User: What surface does this nanobody cover on its target, the small subunit of molybdopterin converting factor from Cohaesibacter?

Target: MNITIQCFGAFRPFGEALLISVSHGATVADLHGLFLKKLKEIDPSFDNPILIDNSRFATETTLLASSTLLEEGMQLAVIPPVSGG

Starting nanobody: EVQLVESGGGLVQPGGSLRLSCAASGRTSSTLILAWFRQAPGQEREFVAGIVPEYGFTLYADSVRGRFTNSRDNSKNTLYLQMNSLRAEDTAVYYCAAIPENFKYSDDLAALVDYWGQGTLVTVSS

This is the structural model for those sequences.
């Protein structure tokens, strides 16, 4: 199944939105690794899983818990940590 | 040390509109989300709307989607909540809240808040 992730901040250079294929039954927790794989496909030198671990996935209605099941056609945003002041 | 001051509450008729303001000051650079919560008598605080100020990404509870709009003043660290088509069920004390970028995941968004405002009362009544 496919989901779309809108990119912000440090993820924006990879594209405005990325299409990610996920297995049935995958959760937001699984998405951290899948998103890392997608970024490395685009830029093989990317190796910052901590940035992804510190980022938050959200819909337009809520921040998603790590246990949330992903569904076909979900429209998500990945929100990296804000740069310090 | 984020300080949040709400204003704009009051009495309004059903179907009416009201705009709330939240002035944020202090060290806001670690804040990921500025949000509105509300608490009706005898109820727990519930999430209403939020914005990620750095990126302009907005979130809305299903109960208010299409009726309420978050926005902010780019130059003033002021969050606004435009409330349209108000209903009696919108009666509550409305709180501005700051959620830090380093929050731990929780199903309860209120548990993620590290700073609350004092609240402003909105009454929707004939």

Reply: It covers strands and loops, including a hydrophobic patch around target F8, I79 and V82 and a stretch from R56 to A65. Both chains are numbered sequentially, without antibody numbering. All structures and outcomes here are computed, not measured.

User: What does a mutant with T to V at position 31, V to I at 52 and L to A at 112 do?

Reply: It is predicted to bind much worse than the start, our first parent. Binder V52 in CDR2 rests against target I79, where a larger side chain may crowd, but the mutant has no reliable placement to inspect.

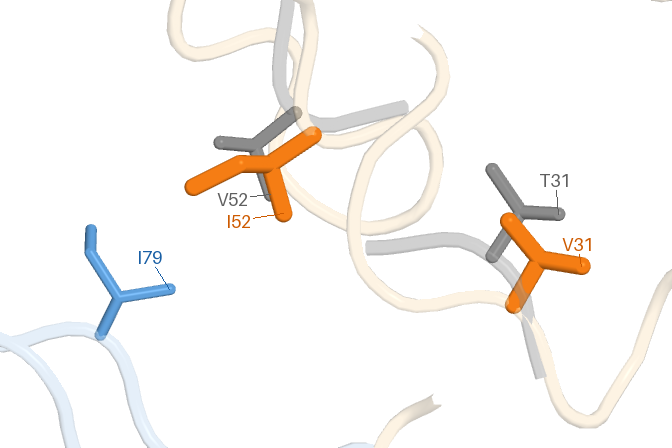
V to I at 52 and T to V at 31 near target I79, with old side chains gray, new ones orange and target residues blue. Here and below, any dashes link polar atoms that lie close in one sampled model; the text follows the consensus of the predictions, so the two can differ.

User: And Y to W at 55, F to Y at 103 and Y to F at 105?

Reply: Predicted binding is much worse, with no settled pose. All three rings touch the target in the parent, binder Y55 covering target F8, G9, I79 and P80. Staying aromatic is evidently not enough.

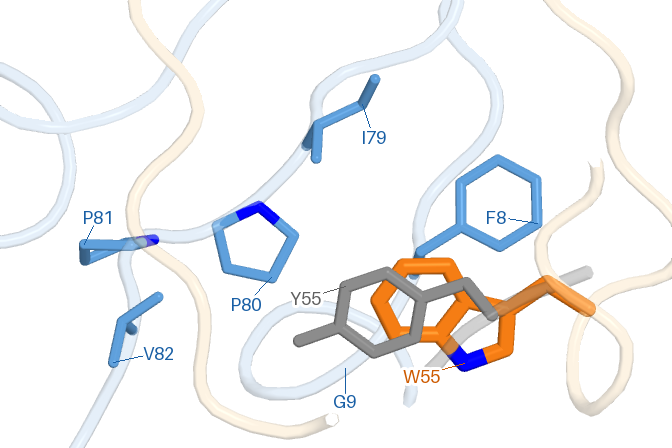
Y to W at 55 near target F8, I79 and P80.

User: Y to F at 55, P to D at 100 and E to R at 101?

Reply: This mutant is predicted to bind much worse. In the parent, CDR3's E101 hydrogen-bonds to the backbone of target V82. Reversing its charge might disrupt that, though the new pose is too uncertain to tell.

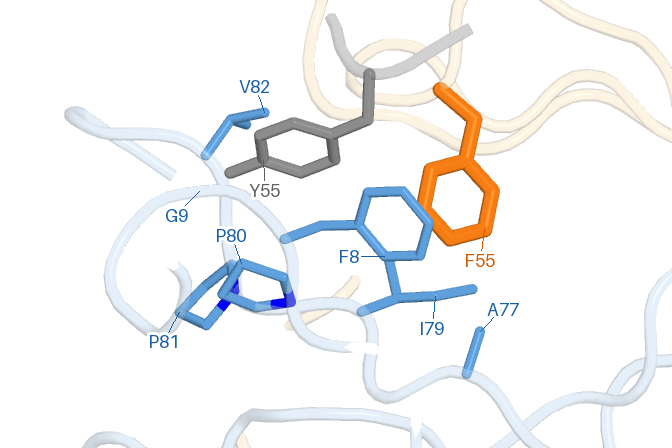
Y to F at 55 near target F8, I79 and P80.

User: F to Y at 57 and Y to D at 105?

Reply: The pair is predicted to bind better and becomes the parent. Binder Y57 keeps target F8 and A77, loses A58 and I79, and hydrogen-bonds to T59's backbone. Position 105 trades packing on target L64 and A65 for hydrogen bonds with S66. Both sites plausibly suit polar groups.

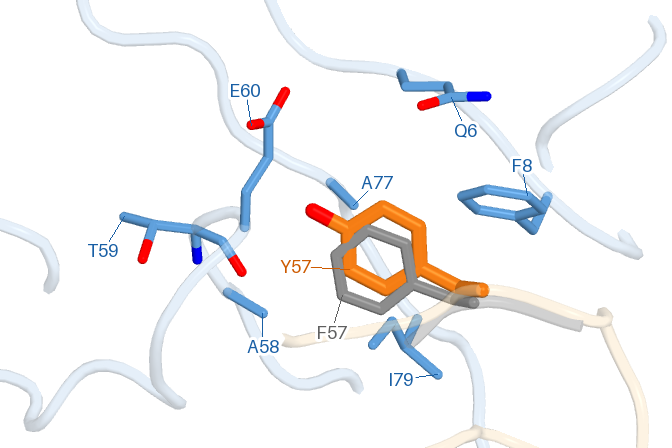
F to Y at 57 near target F8, T59 and A77.

User: L to M at 34, P to V at 53 and N to Q at 102?

Reply: Predicted binding is better, so these swaps carry forward. Positions 34 and 53 make no lasting target contact, but the backbone at 102 now hydrogen-bonds to target R56, which binder L32 also reaches. The loops may have shifted favorably.

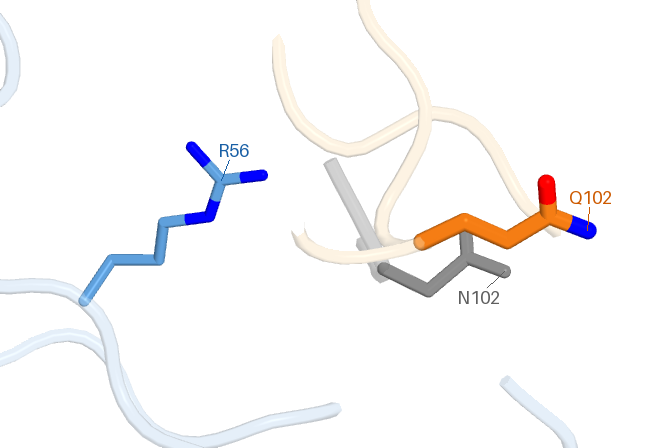
N to Q at 102 near target R56.

User: V to P at 52 and D to S at 107?

Reply: They are predicted to bind much worse, without a dependable pose. The original residues touch target I79 and A65, respectively. Proline lacks a backbone NH and might distort CDR2.

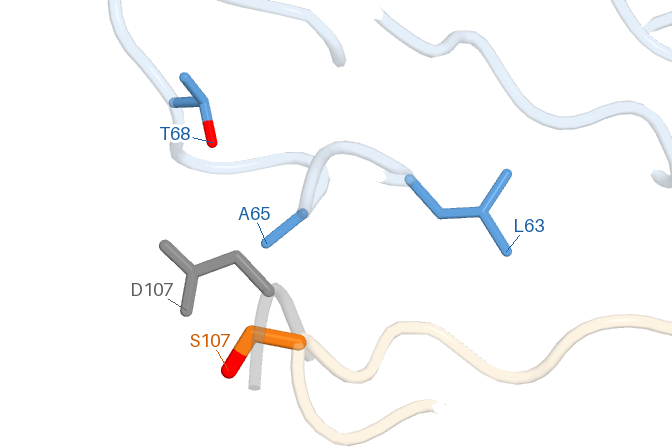
D to S at 107 near target A65 and T68.

User: I to M at 33, V to L at 52 and D to Y at 107?

Reply: The mutant is predicted to bind worse. Positions 33 and 52 keep target L63 and I79, and the new tyrosine hydrogen-bonds to target S67. However, binder Y57 loses target T59, which may outweigh the gain.

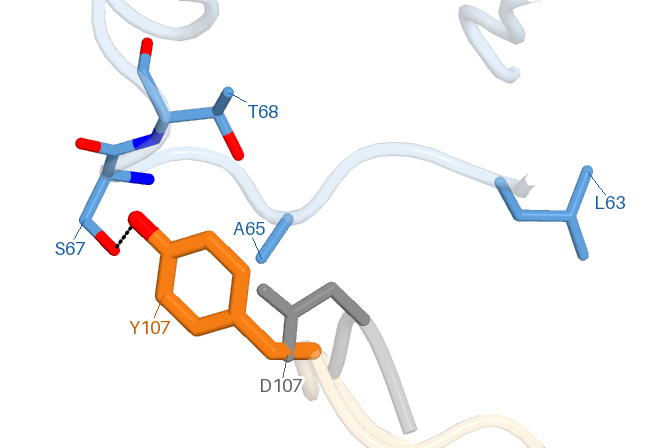
D to Y at 107 near target A65, S67 and T68.

User: Y to V at 55, Y to R at 57 and F to Y at 103?

Reply: Much worse binding is predicted, despite new hydrogen bonds from 57 to target Q6 and from 103 to target R56. The smaller valine gives up target G9 and I79, perhaps leaving the hydrophobic patch poorly covered.

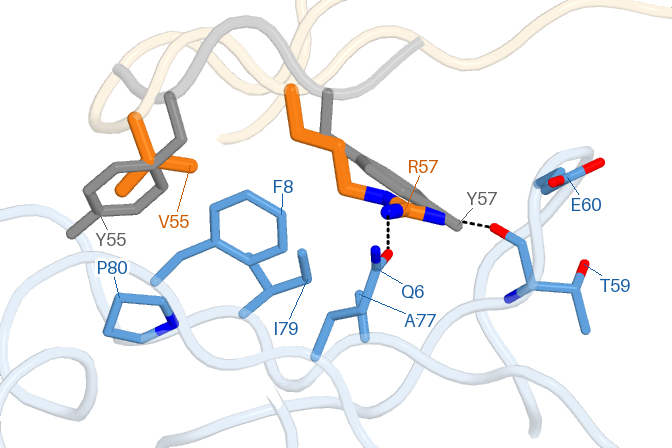
Y to R at 57 and Y to V at 55 near target Q6, F8 and P80.

User: F to P at 103 and D to G at 105?

Reply: This pair is predicted to bind worse. Proline only grazes target R56, where the ring used to lie, and glycine has no side chain to replace aspartate's bonds with target S66.

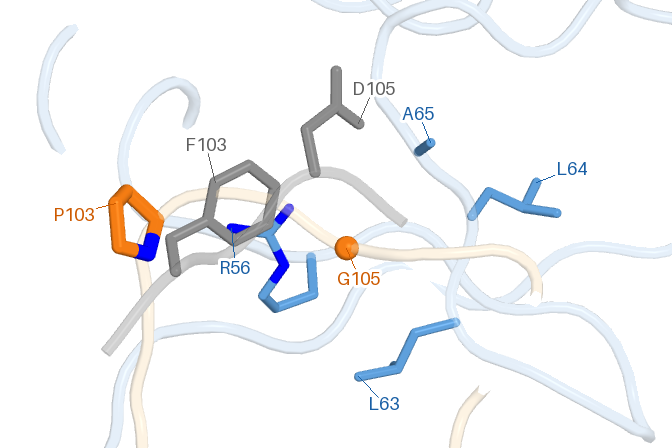
D to G at 105 and F to P at 103 near target R56 and A65, with the old binder laid onto the new pose.

User: Y to R at 57 and D to L at 105?

Reply: Predicted binding is much worse, and no clear pose emerges. Leucine's side chain cannot hydrogen-bond to target S66, and flexible arginine may replace the ring against target F8 poorly.

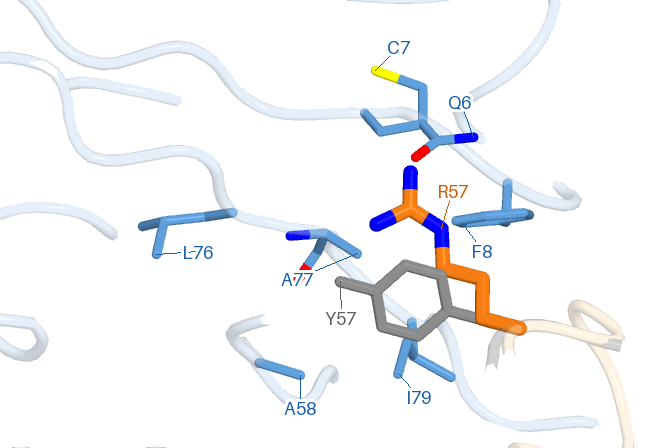
Y to R at 57 near target F8 and A77, with the mutant laid onto the parent's pose.

User: Y to G at 57 and E to L at 101?

Reply: These are predicted to bind much worse, with the placement unresolved. They remove the ring against target F8 and the polar group bonding to target V82's backbone; either could matter.

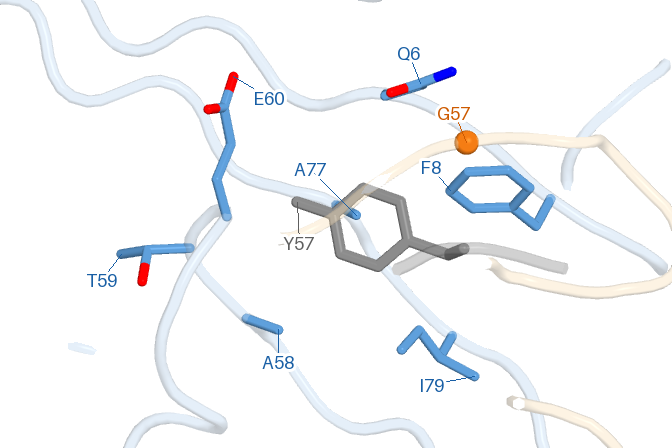
Y to G at 57 near target F8, T59 and A77.

User: Y to N at 57 and P to L at 100?

Reply: The prediction is much worse binding. Asparagine keeps target F8 but loses T59 and A77, suggesting it is too short. Position 100 merely brushes target R56 either way.

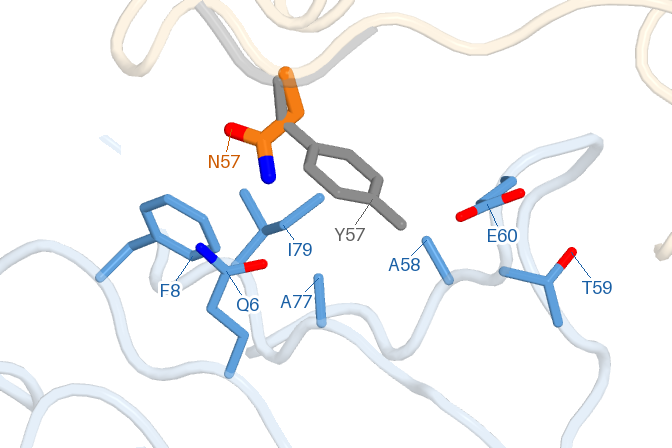
Y to N at 57 near target F8, T59 and A77.

User: E to N at 101 and F to L at 103?

Reply: It is predicted to bind about the same, so the parent stays. Asparagine preserves the bond to target V82's backbone, suggesting charge is dispensable there. Leucine shifts from target R56 to N54, while the binder backbone at 104 and 106 picks up R56.

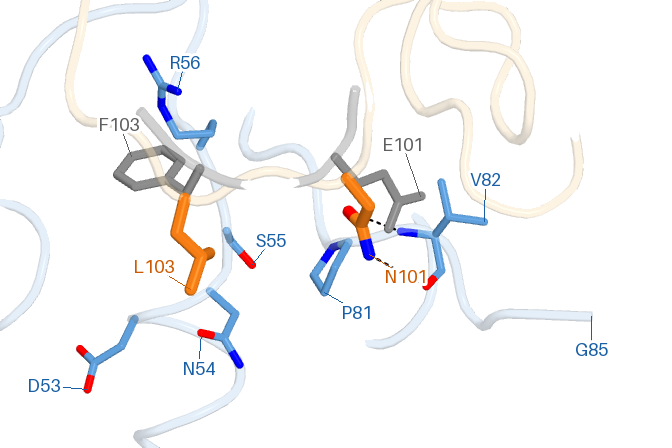
E to N at 101 and F to L at 103 near target N54, R56 and V82.

User: E to G at 54 and K to W at 104?

Reply: Worse binding is predicted. Glycine nearly loses target V82, although binder Y55 reaches it. The backbone at 104 gains a bond to target R56 as 102 loses one, so little seems gained.

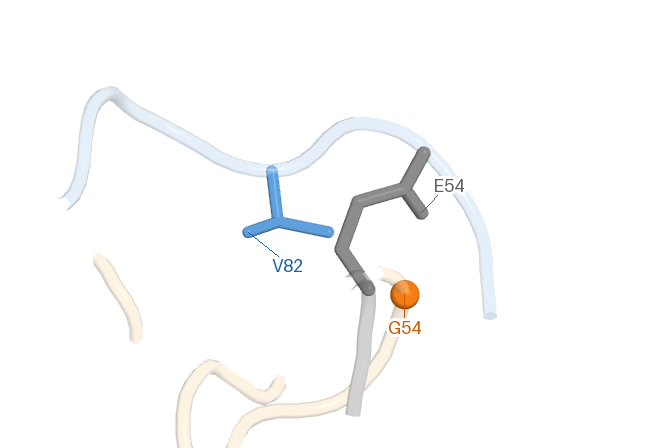
E to G at 54 near target V82.

User: D to E at 105 and S to V at 106?

Reply: This mutant is predicted to bind worse. Glutamate keeps the bond to target S66's backbone but loses its side chain, perhaps by being too long. Valine scarcely meets the target.

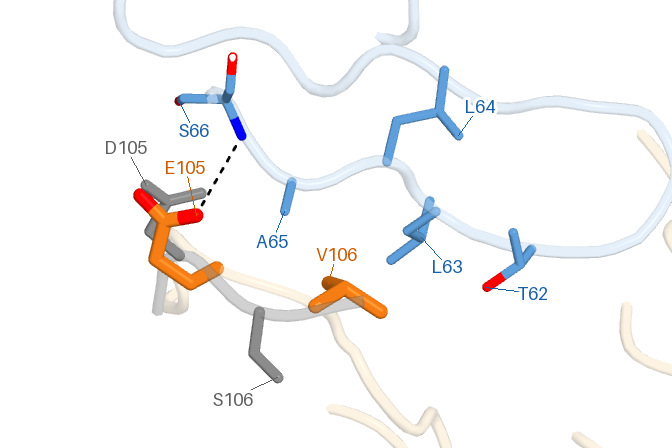
D to E at 105 and S to V at 106 near target A65 and S66.

User: V to M at 52, F to D at 103 and S to L at 106?

Reply: Predicted binding is worse. Methionine keeps target I79 and the backbone at 106 bonds to target R56. Yet aspartate forms no salt bridge with that arginine, and the ring's packing is gone.

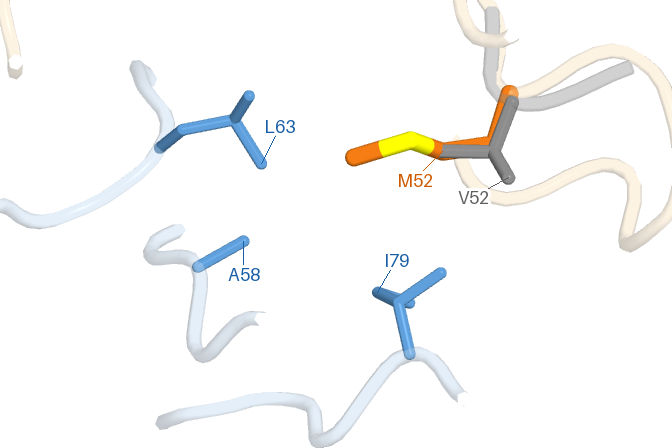
V to M at 52 near target I79.

User: T to K at 58 and L to V at 109?

Reply: The mutant is predicted to bind better and becomes the parent. Lysine only skims target E60, and valine pulls back from target T62 and L63. The benefit may be indirect: binder L32 reaches target I79, and binder Y57 and R65 add contacts with target E60.

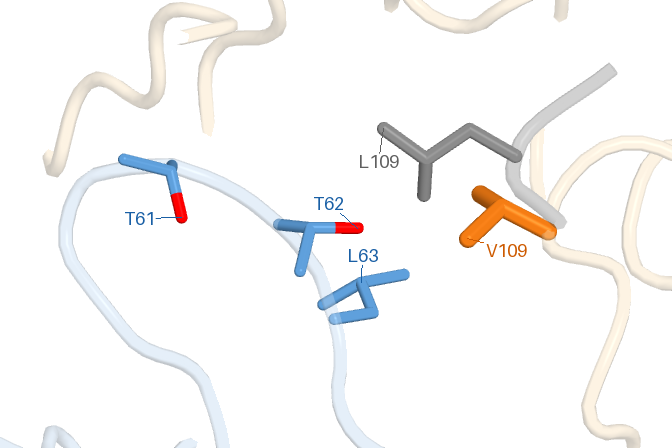
L to V at 109 near target T62 and L63.

User: V to I at 52 and K to A at 104?

Reply: It is predicted to bind much worse. Isoleucine still touches target I79, but binder L32 loses target I79 and R56, and the backbone bonds from 100 and 104 to R56 vanish. Either swap might displace the loops.

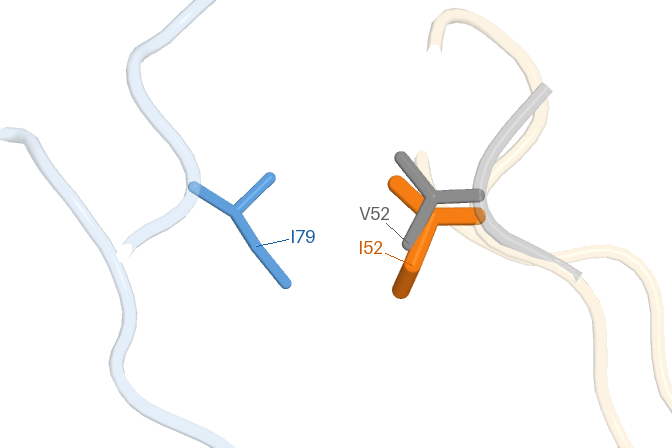
V to I at 52 near target I79.

User: Which design comes out best?

Reply: The mutant adding T to K at 58 and L to V at 109, which also carries M34, V53, Y57, Q102 and D105. It is predicted to bind far better than the start, with a moderately confident interface.

Its sequence: EVQLVESGGGLVQPGGSLRLSCAASGRTSSTLIMAWFRQAPGQEREFVAGIVVEYGYKLYADSVRGRFTNSRDNSKNTLYLQMNSLRAEDTAVYYCAAIPEQFKDSDDVAALVDYWGQGTLVTVSS

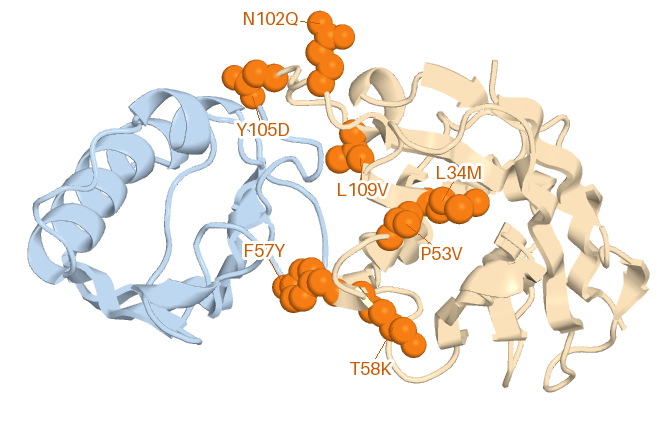
The final complex, target pale blue and binder pale orange, with changed side chains as orange spheres.

User: What does this target want from a binder?

Reply: The predictions favor tyrosines at binder 55 and 57, covering the patch around target F8 and hydrogen-bonding to nearby backbone, with a compact valine at 52 against target I79. Binder 60 and 65 hold target E60 through a backbone bond and an arginine salt bridge, while aliphatic residues at 33 and 112 cover target L63.

In CDR3, they favor a hydrogen-bonding side chain at 101 for target V82's backbone and a short aspartate at 105 for target S66. Target R56 takes backbone bonds from 100, 102 and 104, plus packing from phenylalanine at 103, where leucine also appears tolerated.

They disfavor enlarging 52, replacing either tyrosine or losing the bonds to target S66. Because swaps always come in groups, these preferences remain inferences.